Antibody Fv variants against a bacterial acyl-CoA thioesterase

A histidine stands out among the leucines and alanines of a helix near the C-terminus of the target, a bacterial acyl-CoA thioesterase. That helix and nearby proline-rich loops formed the site for an antibody Fv. Every structure here, and every gain, loss or tie, was a computational estimate, with nothing measured.

Target sequence: MTAEPPMFSHRLRVRYAEVDAQAVVYNAHYLMYYDIALVEYLRAQGLPEPATPPEPGRDFVVKRTSLEFDAPLRLDDLFDVTCRVARLGRSSITFALTIVRAGESTPCNRGEIIWVYTDMQQRRACPIPAHLRALLLGAATTSAPARP

Starting Fv: VH: EVKLHQSGAELVNPGASVKISCKAPGYTSISNIMEWVKQRPGHGLEWIGEINIRTGKTNYNEKFKDKATFTADTSSNTAYMQLSSLTSDDSAVYYCAKVKFLYWGQGTTVTVSS VL: DIELTQSPSSMYASLGERVTITCKASQDVYNALNWFQQKPGKSPKTLIYHANYLEDGVPSRFSGSGSGQDYSLIISSLEFEDMGIYYCLQLFKKPYTFGGGTKLELK

This is the structural model for those sequences.
Amino acid sequence: MTAEPPMFSHRLRVRYAEVDAQAVVYNAHYLMYYDIALVEYLRAQGLPEPATPPEPGRDFVVKRTSLEFDAPLRLDDLFDVTCRVARLGRSSITFALTIVRAGESTPCNRGEIIWVYTDMQQRRACPIPAHLRALLLGAATTSAPARP
Amino acid sequence: EVKLHQSGAELVNPGASVKISCKAPGYTSISNIMEWVKQRPGHGLEWIGEINIRTGKTNYNEKFKDKATFTADTSSNTAYMQLSSLTSDDSAVYYCAKVKFLYWGQGTTVTVSS
Amino acid sequence: DIELTQSPSSMYASLGERVTITCKASQDVYNALNWFQQKPGKSPKTLIYHANYLEDGVPSRFSGSGSGQDYSLIISSLEFEDMGIYYCLQLFKKPYTFGGGTKLELK
Repeated sequence: MTAEPPMFSHRLRVRYAEVDAQAVVYNAHYLMYYDIALVEYLRAQGLPEPATPPEPGRDFVVKRTSLEFDAPLRLDDLFDVTCRVARLGRSSITFALTIVRAGESTPCNRGEIIWVYTDMQQRRACPIPAHLRALLLGAATTSAPARP
Repeated sequence: EVKLHQSGAELVNPGASVKISCKAPGYTSISNIMEWVKQRPGHGLEWIGEINIRTGKTNYNEKFKDKATFTADTSSNTAYMQLSSLTSDDSAVYYCAKVKFLYWGQGTTVTVSS
Repeated sequence: DIELTQSPSSMYASLGERVTITCKASQDVYNALNWFQQKPGKSPKTLIYHANYLEDGVPSRFSGSGSGQDYSLIISSLEFEDMGIYYCLQLFKKPYTFGGGTKLELK
């Protein structure tokens, strides 16, 4: 009945500092692109700036990141980073992400990132509260700027 | 159990303006978005619009763009809605809501005298 | 604008009875649908968010189901304190819109 939820996307351009001598993006920068998109996803959901923990003494910690490199990005490429929530558990959230060059449909890179909601003092996983679940599950789409 | 605190009831004259406040407790600052809703008997509930308390960015329901004006004070986590050129149609209970409507204010009754 | 049509507009039910309230959207809302309860003279109280997630502190007799355009709120065994008006709300597309409400009264 219901198709997959609309996917959030964020557009970026490869900058000079991100490429090697052959003008190809070095693999570590793909994690940066995914992190940028995740921050923008959370901003679109109404969450505060990234340095502010969701609750005092509790925050998300990266548990796992995996990347698949299918084709390189090159200097000055324009690309979209897509993001969706693939799984929401009691204490964890899994994001599925892709990078697609502008004007193409086949991903250059695919990623999976798992966050665990953690009591930072006890260093143990803790349940994601309803108010965070509601924000994280949003079907955020980029809307045209509202006219005041 | 009320999560957001709104300013008190208002009895106002036609043609005047009124400003309603909504203060969110610190634990709701996880969401930057404050929503505003109008409730009248016979007209149900209507979304007026929203403001991002941190950036000041607004989204108005087109129906209310010439009636309502949103502002916010980031330091006090308080949003404001001003209703202008009041008529009897503006007599209603007004609610604020936060965190994708998980949390609601107690409501502010505005009565425009006839 | 997305229209939400609730059914029934009002109903009577007995304590312990299973109650189902429906909400039909004019287009797919991708589970971005909340249910809330409002008692006379009181502020709204959210019960269900994102179609089928139960808000903290809400009794487990409440549940939500559905997808696409068709959603339901279910009370498995009606309690006296469940009397009130129930609304659905879509959060998929602005302007956000509300159902017309379902008034639930005890026999």

Numbering runs sequentially along each chain, not by an antibody scheme. Binder residues are marked VH or VL, and unmarked residues belong to the target. Each variant was built on and compared with the baseline, the best design up to that point.

The first variant paired VH p.Val99Pro with VH p.Lys100His in CDR-H3. The valine had rested on His131 and Leu135, while the lysine had hydrogen-bonded to Gln45 and lain against Ala134 and Leu135. The pair came out behind in the prediction. No reliable pose emerged, so neither mutation could be singled out.

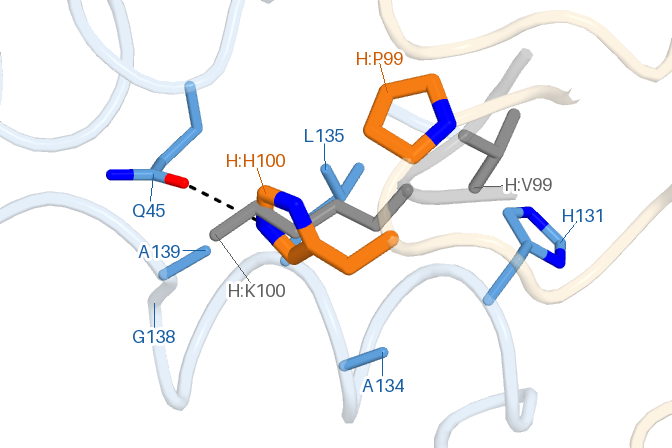
VH p.Val99Pro and p.Lys100His near Gln45, His131 and Leu135, with old side chains gray, new ones orange and target residues blue. These views use one predicted model apiece and draw its polar contacts as dashes; some don't hold up in repeat predictions, and the text doesn't count them.

VH p.Ser31Lys and VL p.Tyr53Val replaced residues that touched Leu135 and Leu137, respectively. This variant was far inferior by the score. Its placement was also uncertain, leaving no contacts to explain the drop.

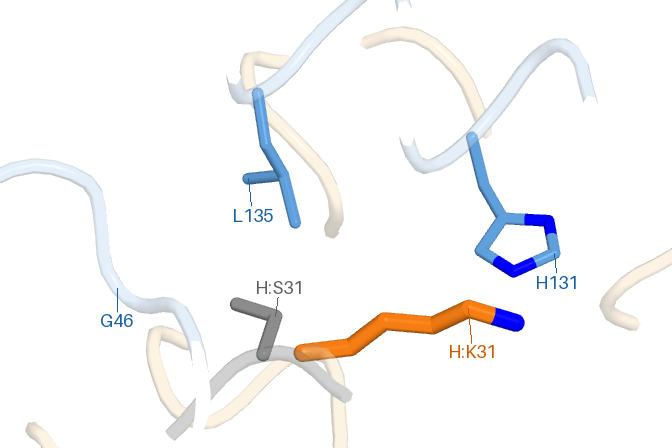
VH p.Ser31Lys beside Gly46, His131 and Leu135.

VH p.Lys100Leu removed the amine available to Gln45, and VL p.Tyr53Asn removed a ring from Leu137. The result was expected to be a weaker binder. The leucine met Leu135 and Gly138 without a hydrogen bond, and the asparagine only grazed Leu137. Either loss may have outweighed the new VL contacts with Ala130 and Ala139.

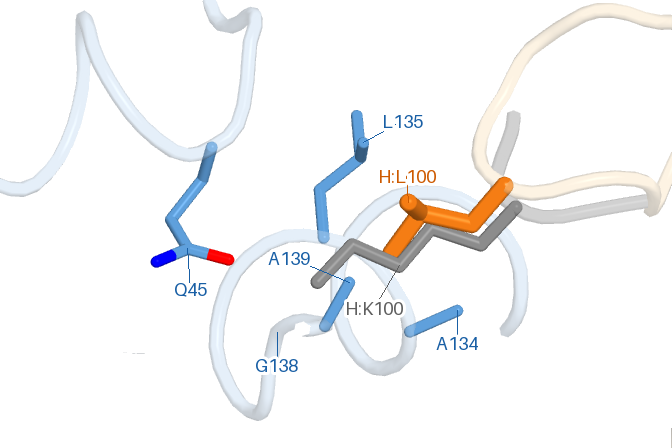
VH p.Lys100Leu with Gln45, Ala134, Leu135 and Gly138.

VH p.Ile30Tyr changed a CDR-H1 residue nestled among Leu47, Pro54, His131, Leu132 and Leu135. It came with VL p.Tyr49Gly, at a framework position covering Ala130, Arg133 and Ala134. The prediction put this variant behind. The new tyrosine kept only His131 and Leu135, and the glycine made no lasting contact, suggesting that too much nonpolar packing had gone.

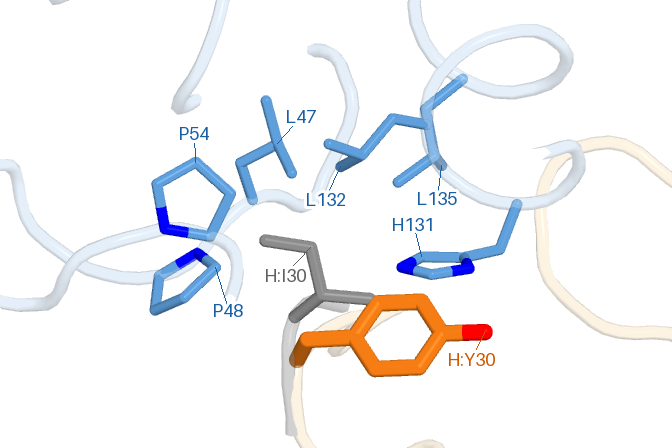
VH p.Ile30Tyr among Leu47, Pro54, His131 and Leu135.

VH p.Asn32Ile altered a residue that hydrogen-bonded to the backbones of Gly46 and Leu47. It came out ahead in the prediction and became the baseline. The isoleucine kept the main-chain bond to Gly46 and lay against Gly46, Leu47 and Pro48. This loop apparently gained more from nonpolar cover than from the bond to Leu47.

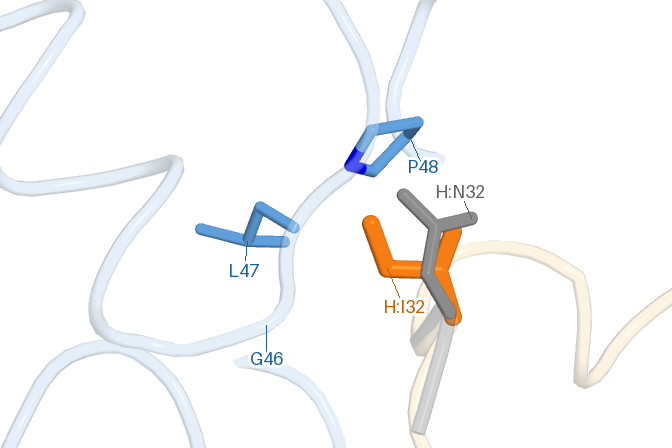
VH p.Asn32Ile at Gly46, Leu47 and Pro48.

VL p.Tyr49Phe took the hydroxyl off the ring over Ala130, Arg133 and Ala134, while VL p.Asp56Glu lengthened a residue that touched Ala130 and hydrogen-bonded to its backbone. The pair was superior by the score, and both were carried forward. The phenylalanine kept the same partners, and the glutamate touched Ala130 without the bond. A less polar ring may suit these alanines, but the two contributions were not separated.

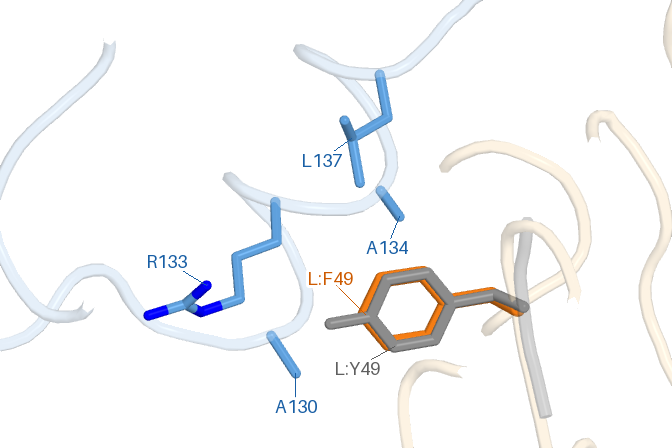
VL p.Tyr49Phe over Ala130, Arg133 and Ala134.

VH p.Ser31Arg put a long, charged side chain where serine had touched Leu135. A weaker binder was predicted. The arginine hydrogen-bonded to His131 and leaned on it and Leu135, while VH Ile30 lost His131. The new bond may have come at that neighbor's expense.

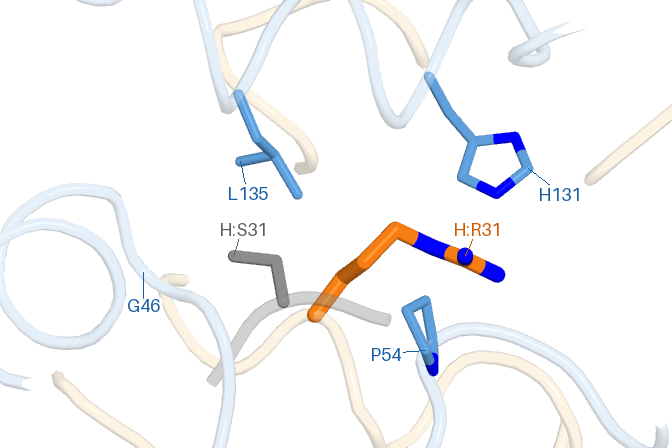
VH p.Ser31Arg near His131 and Leu135.

VH p.Ile30Arg, p.Ser31Arg and p.Ile33His were then combined. The first isoleucine had contacted His131 and Leu135, the serine Leu135, and the second isoleucine had just brushed Gly46. The variant was inferior by the score. The pose moved, VH Arg30 and VH His33 found no stable partners, and VH Arg31 came close to the like-charged Arg43. Repulsion and the loss of the hydrogen bonds to Gly46 and Gln45 were plausible causes.

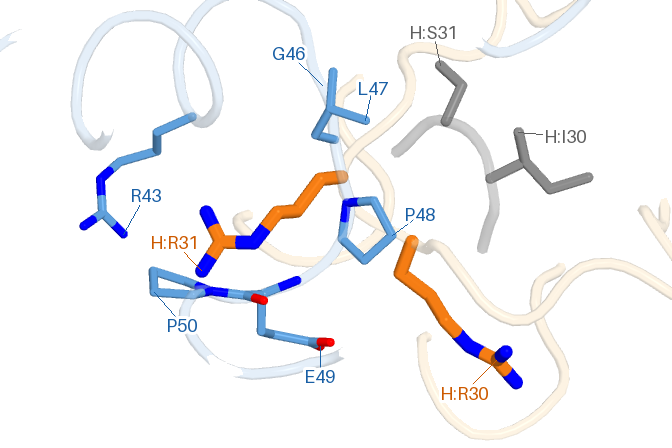
VH p.Ile30Arg and p.Ser31Arg by Arg43 and the Gly46 to Pro50 loop, with the old binder laid onto the new pose.

VL p.Tyr30Gly stripped a ring from Pro5 and Pro6, and VL p.Phe49Tyr restored the hydroxyl by Ala130, Arg133 and Ala134. Together they fell behind in the prediction. The glycine hardly reached Pro5, and the tyrosine retained only Ala134. Aromatic rings stack well on prolines, so that loss may have mattered, as may the reduced helix contact.

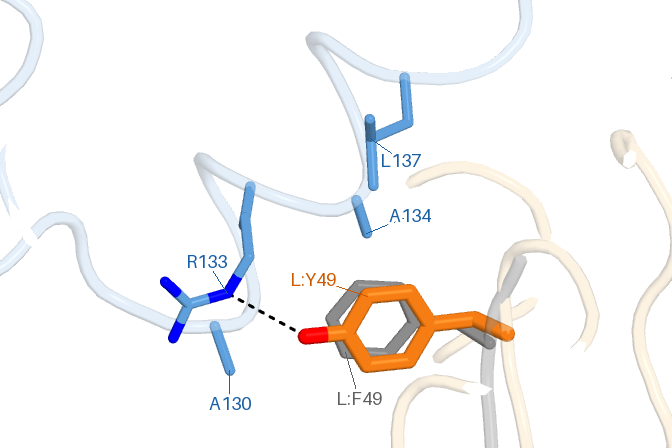
VL p.Phe49Tyr with Ala130, Arg133 and Ala134.

VH p.Thr55Asn changed a CDR-H2 residue with no consistent target contact. The variant was about level by the score and was not kept. The asparagine also stayed clear of the target, which probably explained the tie.

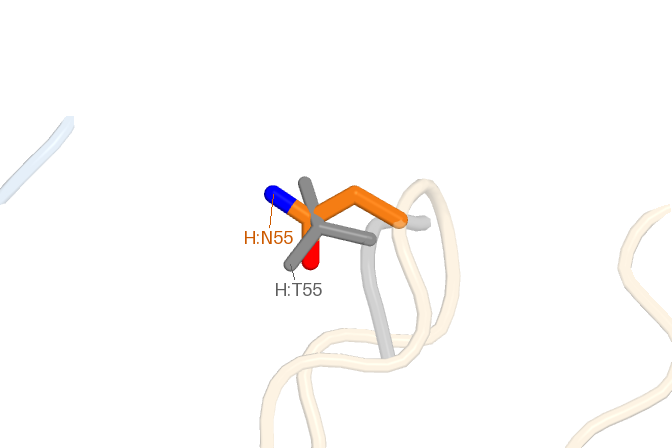
VH p.Thr55Asn, with no target residue near enough to draw.

VH p.Lys100Asn shortened the side chain that bonded to Gln45 and ran along Ala134 and Leu135. This single mutation was expected to make a much weaker binder. The asparagine managed only a hydrogen bond to the Ala134 backbone. Polarity alone seemed insufficient without the lysine's reach and long hydrocarbon stem.

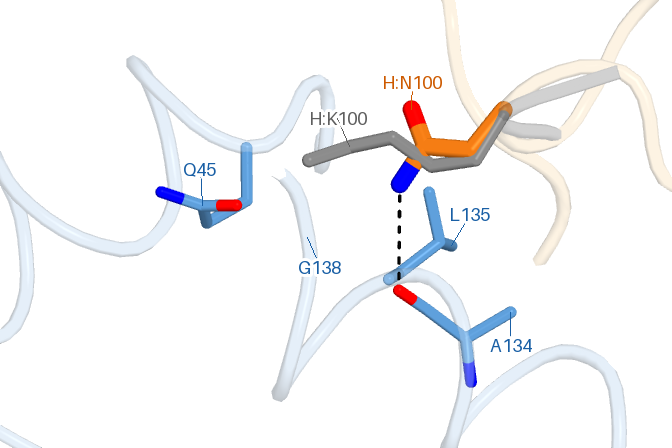
VH p.Lys100Asn near Gln45, Ala134 and Leu135.

VH p.Ile32Asn reverted the residue on Gly46 and Pro48, while VH p.Lys100Phe put a ring in place of the Gln45 hydrogen-bond donor. The prediction left this pair behind the baseline. The asparagine regained backbone bonds but lost Pro48, and the phenylalanine touched Gln45, Leu135, Gly138 and Ala139 without hydrogen bonding. Since asparagine had already trailed isoleucine, the ring's own effect was unclear.

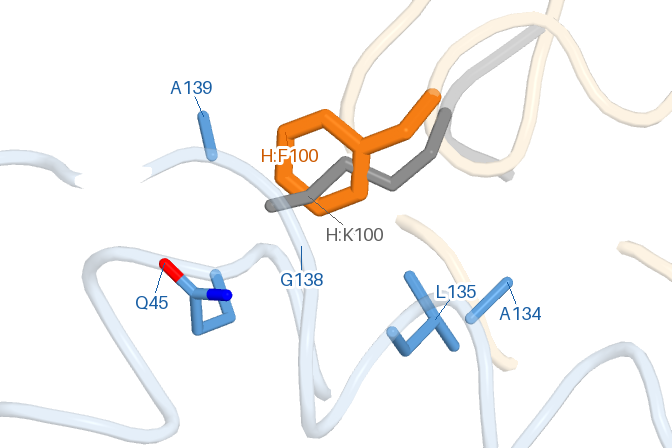
VH p.Lys100Phe among Gln45, Leu135, Gly138 and Ala139.

VH p.Lys100Pro again replaced the residue spanning Gln45, Ala134 and Leu135. By the score it was far inferior. Proline scarcely met the latter two and lost Gln45 altogether, probably because it is short and donates no hydrogen bond. It may also have constrained CDR-H3.

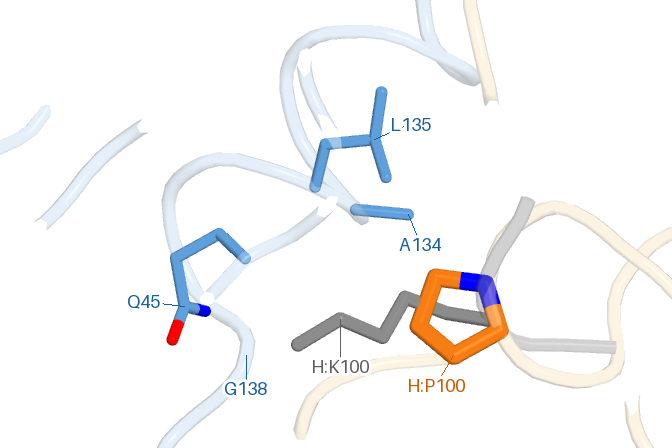
VH p.Lys100Pro with Gln45, Ala134 and Leu135.

VH p.Ile32Leu, at the contact with Gly46 and Pro48, accompanied VH p.Lys100Tyr, at the contact with Gln45 and the helix. The expectation was a weaker binder. The leucine preserved the loop contacts, and the tyrosine bonded to the Gln45 backbone and reached Gly138 and Ala139. However, Ala134 was lost to both this position and VH Leu102, so the ring may have been a poor substitute for a flexible, charged chain.

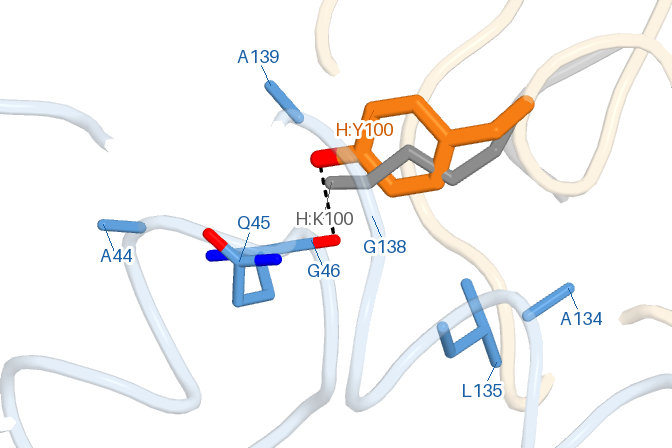
VH p.Lys100Tyr near Gln45, Ala134, Leu135 and Ala139.

VH p.Ile30Arg, p.Ser31Arg and p.Ile32Tyr rewrote the CDR-H1 stretch whose residues had touched His131 and Leu135, Leu135 alone, and Gly46 and Pro48, respectively. The trio came out ahead in the prediction and formed the new baseline. In a shifted pose, VH Arg30 lay along Pro48, Thr52 and Pro56 and bonded to the Pro53 backbone. VH Arg31 touched Leu47 and bonded to His131 and the Pro54 backbone, while VH Tyr32 covered Gly46 through Pro48 and kept the main-chain bond. Proline-rich loops offer free carbonyls that suit arginine. The same arginines had fared worse alongside VH Ile32 and VH His33, so their value apparently depended on their neighbors.

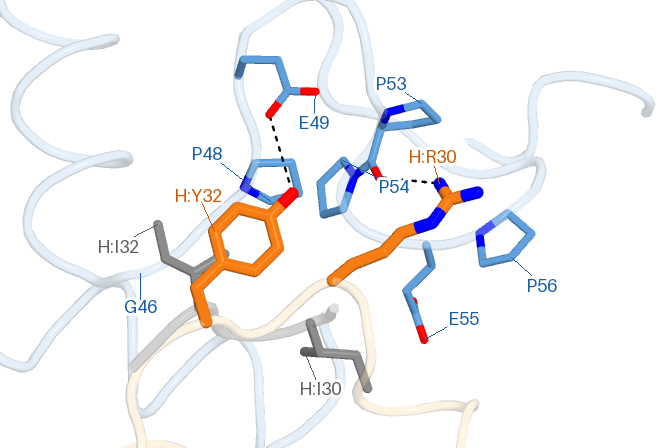
VH p.Ile30Arg and p.Ile32Tyr along Gly46, Pro48, Pro53 and Pro56.

VH p.Tyr32Trp enlarged the ring on Gly46 through Pro48, VH p.Leu102Phe enlarged the residue on His131 and Ala134, and VL p.Tyr96Pro replaced one that skimmed Ala140. A much weaker binder was predicted. The complex could not be modelled with confidence, so crowding or loop distortion remained guesses.

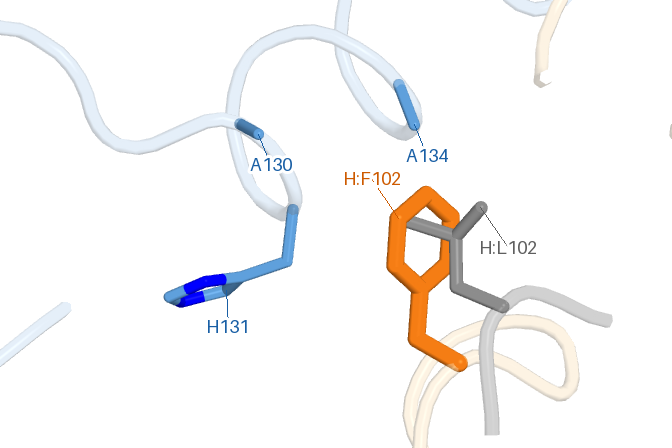
VH p.Leu102Phe beside Ala130, His131 and Ala134.

VH p.Arg31Ser reverted the residue that touched Leu47 and bonded to Pro54 and His131. It was inferior by the score. The serine made only glancing contact with Gly46 and Leu135, and VH Arg30 lost Pro48. This isolated a benefit of VH Arg31 in the rebuilt loop, probably from bridging the target's loop and helix, although the same residue had been a liability earlier.

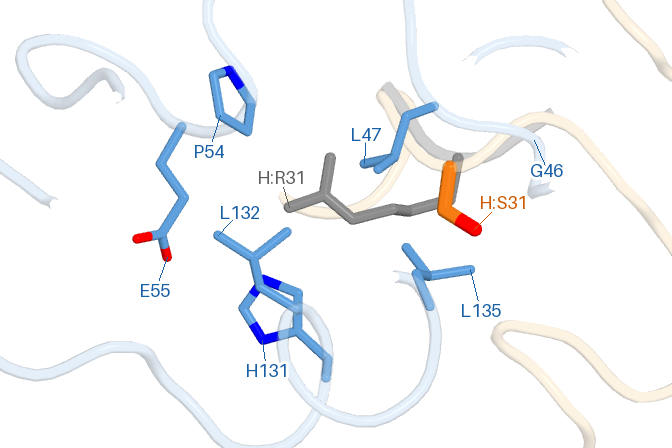
VH p.Arg31Ser near Leu47, Pro54 and His131.

The best design overall therefore carried VH p.Ile30Arg, p.Ser31Arg and p.Asn32Tyr with VL p.Tyr49Phe and p.Asp56Glu. It was far superior to the start by the score, and its interface was modelled with confidence.

Final Fv: VH: EVKLHQSGAELVNPGASVKISCKAPGYTSRRYIMEWVKQRPGHGLEWIGEINIRTGKTNYNEKFKDKATFTADTSSNTAYMQLSSLTSDDSAVYYCAKVKFLYWGQGTTVTVSS VL: DIELTQSPSSMYASLGERVTITCKASQDVYNALNWFQQKPGKSPKTLIFHANYLEEGVPSRFSGSGSGQDYSLIISSLEFEDMGIYYCLQLFKKPYTFGGGTKLELK

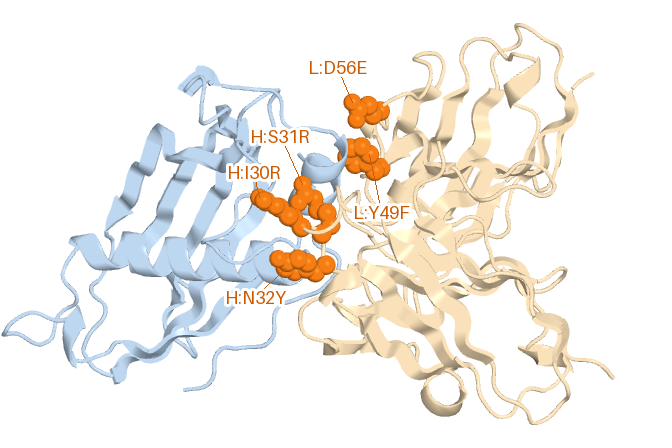
The final complex, with the target pale blue, the binder pale orange and side chains that differ from the start as orange spheres.

The predictions favored a binder that held both the proline-rich loop and the helix. On the loop, they preferred isoleucine or tyrosine at VH 32, covering Pro48 while the main chain bonded to Gly46. Alongside the tyrosine, they favored arginines at VH 30 and 31 reaching the Pro53 and Pro54 backbones and His131. Lysine at VH 100, linking Gln45 to Ala134 and Leu135, was in every baseline, and all variants replacing it fell behind.

The favored design also placed nonpolar VH Val99, VH Leu102 and VL Phe49 on the helix, with rings at VL 30 for Pro5 and Pro6 and at VL 53 for Leu137, though none was tested alone. The salt bridge from VH Arg54 to Glu49 persisted untested. The predictions argued against short residues at VH 100, against combinations that stripped away those VL rings, and against adding CDR-H1 arginines without suitable neighbors, particularly where one could end up facing Arg43.